The target is a bacterial four helix bundle protein: MYRSFKDMPVWQHAMAVAEQVYSATEHLPKKEDYGLTSQIRRSALSISANIAEAYGRKHLLDKVNFYYHARGSLTETQSHLEYSKRVGYLKSEEADSLDDRLSQLYQEINKIVLALKEMHSD

The starting binder is a nanobody, numbered sequentially along its chain: EVQLVESGGGLVQPGRSLTLSCAASGSGFNLFDYGWYRQAPGKQRELVAAIILITLKYADSVKGRFTISRDNAKNSIYLQMNSLRPEDTALYYCARLKLNTVIADYWGQGTQVTVSS

The site spans two helical stretches of the target, roughly Q12 to A24 and E93 to Q104, the second rich in charged residues. The binder's CDR1 reaches both, CDR2 lies mainly against the first, and CDR3 meets the second. Each variant is made from the best design so far, the template, and compared with it. All structures and effects on binding here are computed, not measured.

It seems that D33E, placed in CDR1 of the template, is very unfavorable to predicted binding. The binder's D33 forms a salt bridge with target R101, and with glutamate the complex cannot be modelled reliably. Since the charge is unchanged, the extra methylene may put the carboxylate out of position.

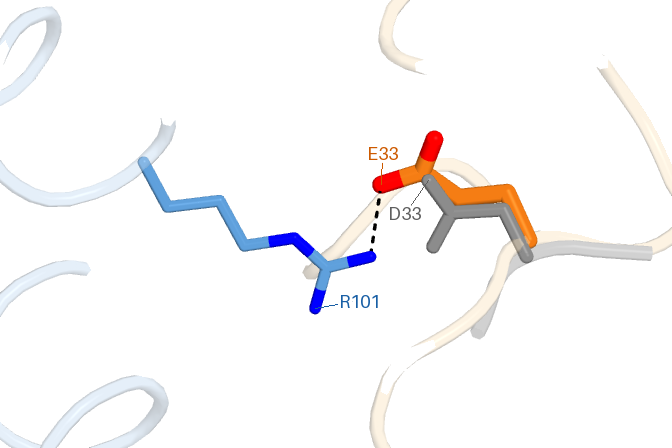
D33E beside target R101, with the old side chain gray, the new one orange and the target residue blue. Dashes in these pictures mark polar contacts in a single prediction; the text follows the consensus of the predictions, so the two can differ.

In terms of predicted binding, N30S in CDR1 leaves the binder about on par with the template. Serine keeps the backbone hydrogen bond to target Q20 but loses the hydrogen bond to target S23, which suggests that the latter contributes little.

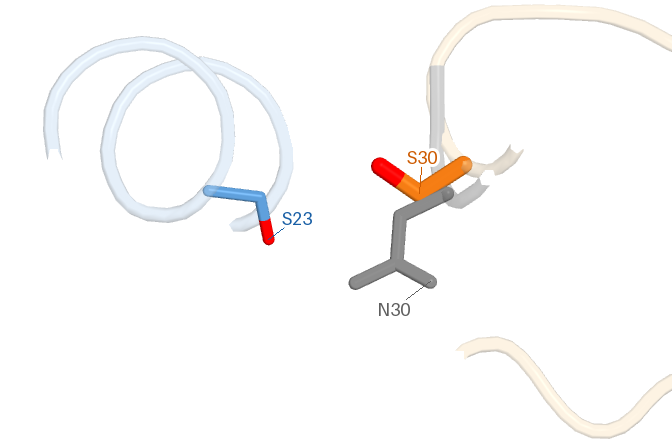
N30S shown with target S23.

For S27F/R96Y, the computed consequence is a large loss in binding. In the template, S27 of CDR1 only grazes target K91 and E94, while R96 of CDR3 forms a salt bridge with target E93. The variant has no dependable placement. Either the added bulk or the missing charge pair could be responsible.

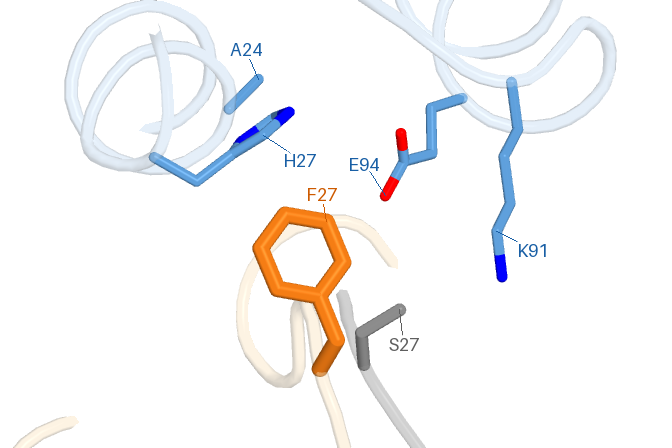
S27F among target A24, H27, K91 and E94.

Following V102T in CDR3, the binder is predicted to bind about as strongly as before. Neither valine nor the similarly sized threonine makes lasting contact with the target, so the added hydroxyl presumably has nothing to act on. The template stays as it is.

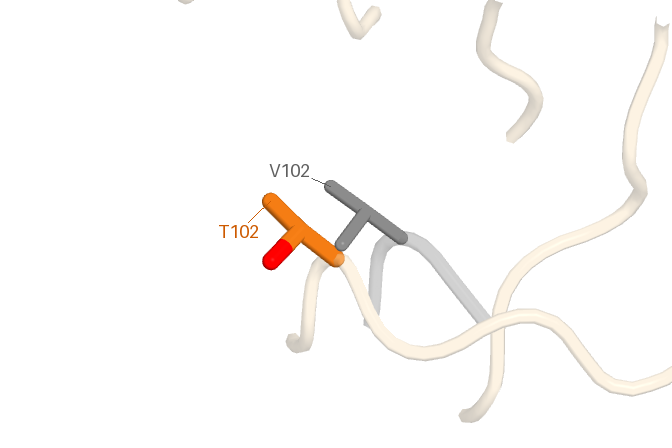
V102T, with no target residue near enough to draw.

N30D/D105E, in CDR1 and CDR3, favors binding in the model, and this variant becomes the template. D30 keeps the backbone hydrogen bond to target Q20 and the hydrogen bond to S23, while binder position 105 has no stable contact before or after. These contacts do not explain the gain, and neither replacement can be credited alone. Elsewhere in the new template, binder S27 hydrogen bonds to target K91, and binder F32 rests against target E94 and S97 as well as E93.

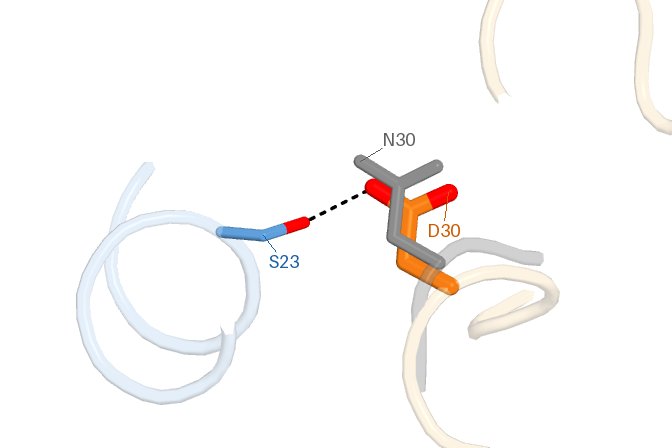
N30D shown with target S23.

N100D in CDR3 is expected to impair binding severely. The binder's N100 lies against target Q104, and with aspartate no convincing complex emerges. The target's own D100 is close by, so repulsion between carboxylates is a plausible cause.

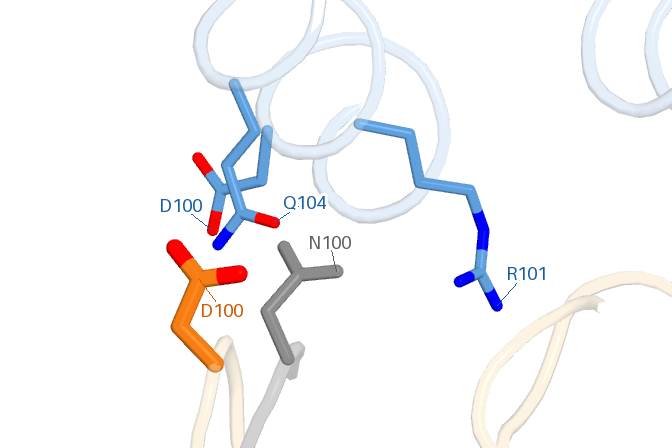
Binder N100D overlaid on the template's pose, with target D100, R101 and Q104.

Placed in the template's CDR1, S27T/L31H appears highly unfavorable to modelled binding. S27 has its hydrogen bond to target K91, while binder L31 nestles against target Q20, A24 and E94 and makes backbone hydrogen bonds to S97 and R101. The variant cannot be placed with confidence. A polar ring may fit poorly where leucine spans the two helices, although the threonine could contribute.

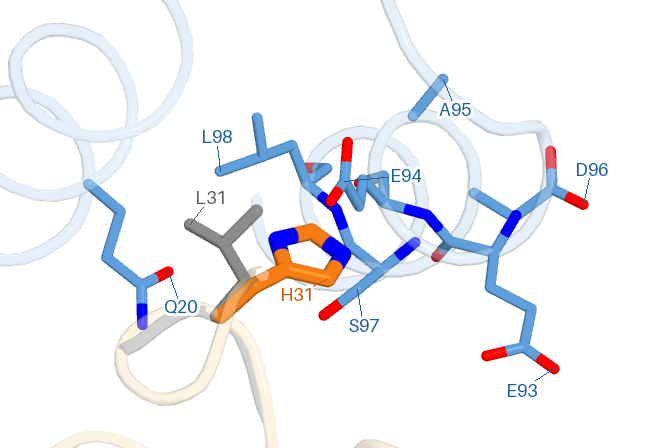
L31H overlaid on the template's pose, with target Q20 and E93 through L98.

As for binding the target, D30L/F32D in CDR1 is predicted to make the binder far inferior to the template. D30 bonds to target Q20 and S23, and the F32 ring covers target E93, E94 and S97, but the variant's arrangement is uncertain. Putting a carboxylate beside two glutamates probably costs packing and adds repulsion, though its effect cannot be separated from the leucine's.

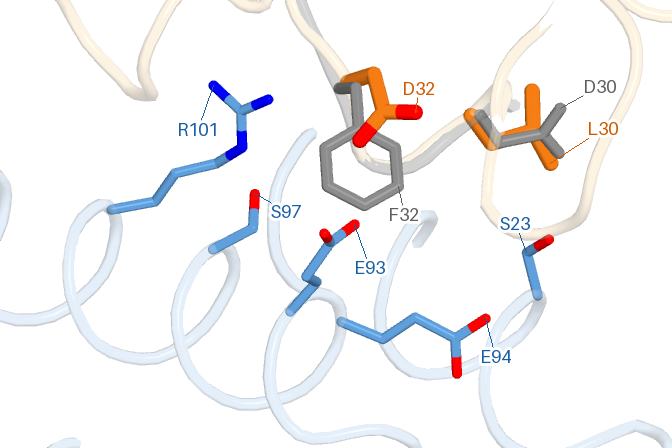
D30L/F32D overlaid on the template's pose, with target S23, E93, E94, S97 and R101.

G28H/N100K, in CDR1 and CDR3, brings a large computed loss in binding. Where G28 only brushes target E94, histidine packs against A24 and E94 and hydrogen bonds to the latter. Lysine trades the contact with target Q104 for packing and a salt bridge with target D100. Binder L31 also reaches target L98, but binder S27 loses its bond to target K91. The contacts alone hardly explain so large a drop; perhaps CDR1 needs the flexibility of glycine.

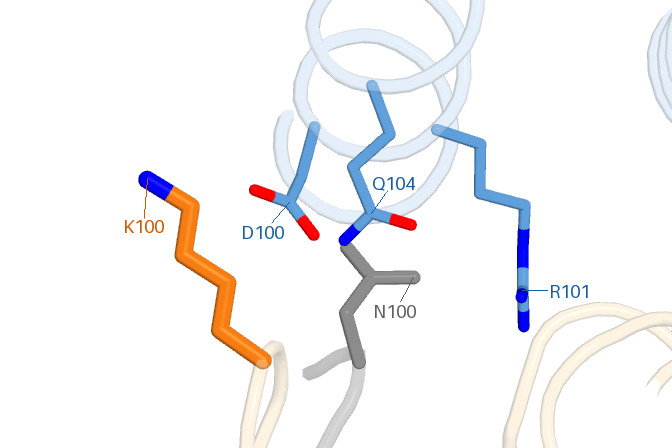
Binder N100K beside target D100, R101 and Q104.

After D30L/I54H, the binder is expected to bind much more weakly. L30 keeps the backbone bond to target Q20 and packs against Q20 and S23, without the hydrogen bond to S23. In CDR2, I54 touches target Q12 and H13, whereas histidine touches Q12 and A16. Binder S27, L31 and L53 gain packing with target K91, L98 and Q20, respectively. Losing isoleucine's fit against H13 may matter, but so may the leucine, now seen in two poor variants.

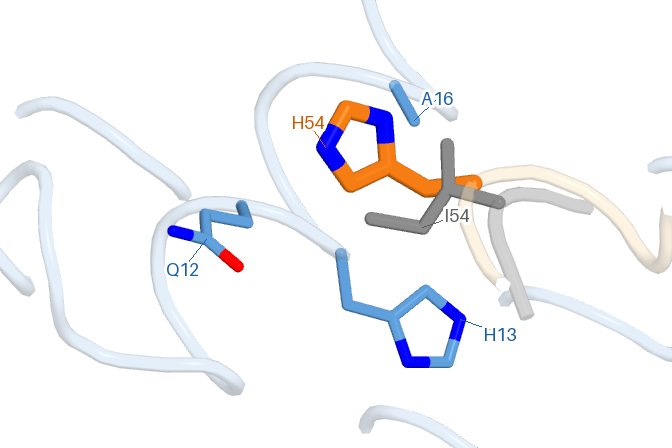
I54H beside target Q12, H13 and A16.

L31K, within CDR1, strongly disfavors predicted binding. Leucine's seat among target Q20, A24 and E94 gives way to a complex with no well-defined geometry. This replacement isolates position 31 and suggests that it needs branched, nonpolar packing, for which a positive charge is no substitute even with E94 nearby.

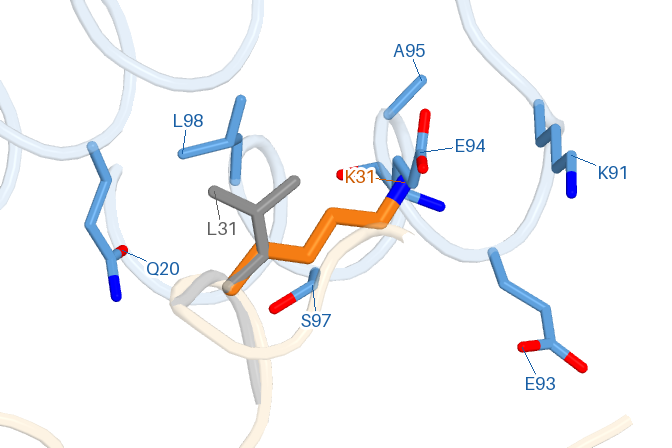
L31K overlaid on the template's pose, with target residues including Q20, E94, S97 and L98.

D33G is predicted to impair binding greatly. Glycine removes the carboxylate that pairs with target R101, and the model finds no trustworthy docking. Taken with D33E, this suggests that the position needs both the charge and the short reach of aspartate.

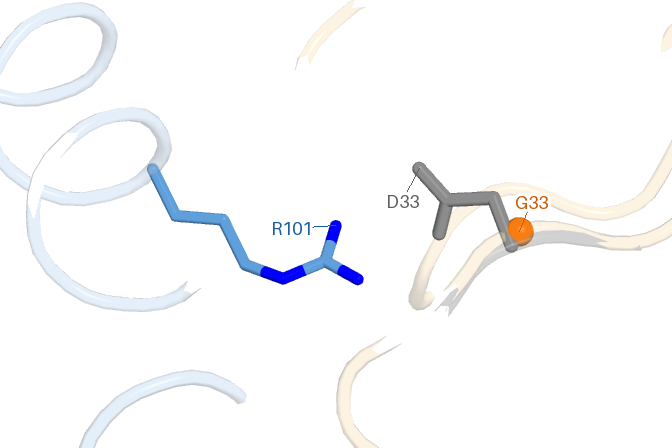
D33G overlaid on the template's pose, with target R101.

It seems that D30V/T55S, in CDR1 and CDR2, is unfavorable to computed binding. Valine retains the backbone bond to target Q20 but merely packs against S23. Serine loses threonine's faint contact with target H13, and binder F32 comes away from target S97. A preference for small polar residues at position 30 would fit all the variants there, although no nonpolar one is tested alone.

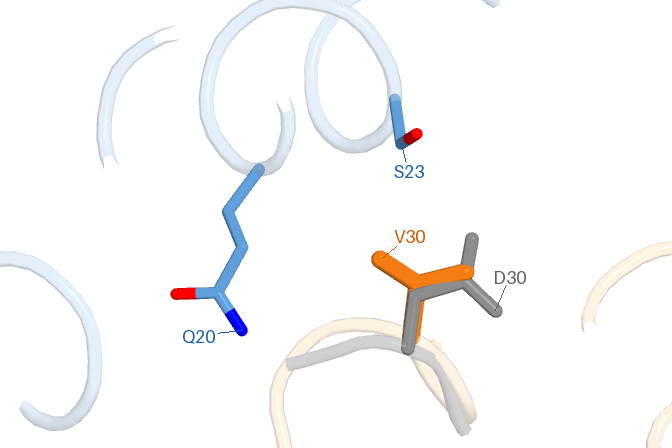
D30V beside target Q20 and S23.

In terms of modelled binding, I54E/N100D makes the binder far inferior to the template. I54 lies against target Q12 and H13, and N100 against target Q104; with both made acidic, no reliable binding mode remains. N100D is already very damaging alone, so this says little about glutamate at 54.

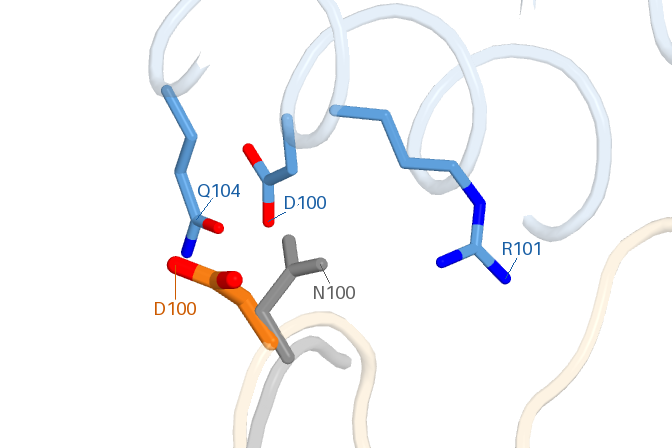
Binder N100D from this variant overlaid on the template's pose, with target D100, R101 and Q104.

For L99T in CDR3, the predicted consequence is a gain in binding, and this variant becomes the template. Leucine packs against target D96 and S97. Threonine gives up D96, hydrogen bonds to S97 and packs against S97, D100 and R101. A short side chain with a hydroxyl probably suits this polar helical surface better than a larger hydrocarbon.

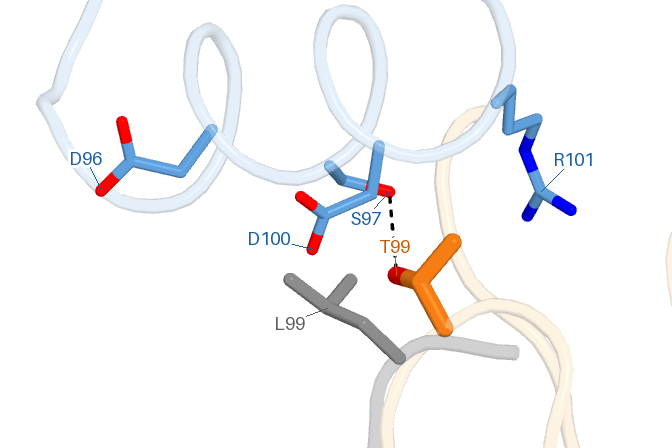
L99T among target D96, S97, D100 and R101.

Following G28R/L53H, the binder is expected to bind more weakly. In CDR1, arginine hydrogen bonds to target H27 and S23, including the S23 backbone, and packs against A24 and E94. In CDR2, histidine retains leucine's contacts with target H13, A16 and R101. Binder S27 again loses its bond to target K91, hinting that a large side chain at 28 disturbs the loop, though the more polar residue at 53 may share the blame.

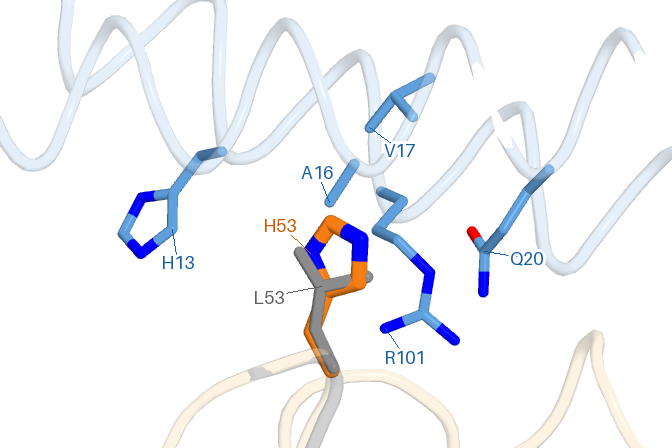
L53H among target H13, A16, V17, Q20 and R101.

The best design overall carries N30D/L99T/D105E: EVQLVESGGGLVQPGRSLTLSCAASGSGFDLFDYGWYRQAPGKQRELVAAIILITLKYADSVKGRFTISRDNAKNSIYLQMNSLRPEDTALYYCARLKTNTVIAEYWGQGTQVTVSS

It is predicted to bind far better than the starting nanobody, with moderate confidence in the modelled interface.

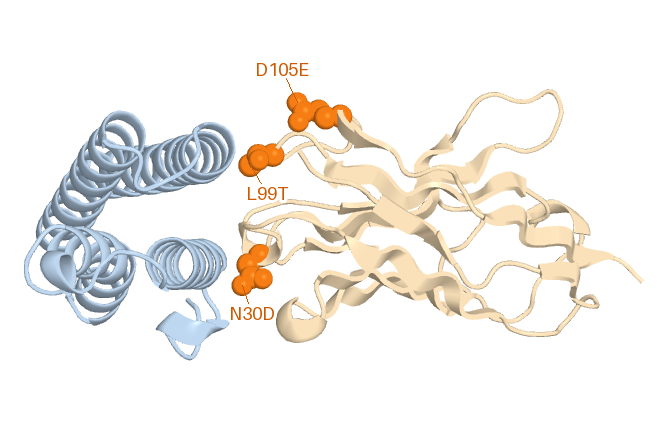
The whole final complex, target pale blue and binder pale orange, with the N30D, L99T and D105E side chains as orange spheres.

The predictions favor a binder anchored by CDR1, with leucine at 31 spanning the two helices and aspartate at 33 paired with target R101. In CDR3 they favor threonine at 99, bonded to target S97, and neutral asparagine at 100, which in the final design bonds to the backbone of target D100. Small polar residues suit position 30, although aspartate's advantage is seen only together with E105.

The best design also retains S27 bonded to target K91, glycine at 28, aromatic F32 against the charged helix, aliphatic L53 and I54 around target H13, and R96 paired with target E93. Support for these is less direct, since each is changed only alongside another residue. The predictions argue against lengthening or removing the side chain at 33, placing lysine at 31 or aspartate at 100, and probably adding bulk at 28 or nonpolar residues at 30. Extra contacts alone do not ensure better predicted binding; the size and polarity of each side chain appear to matter more.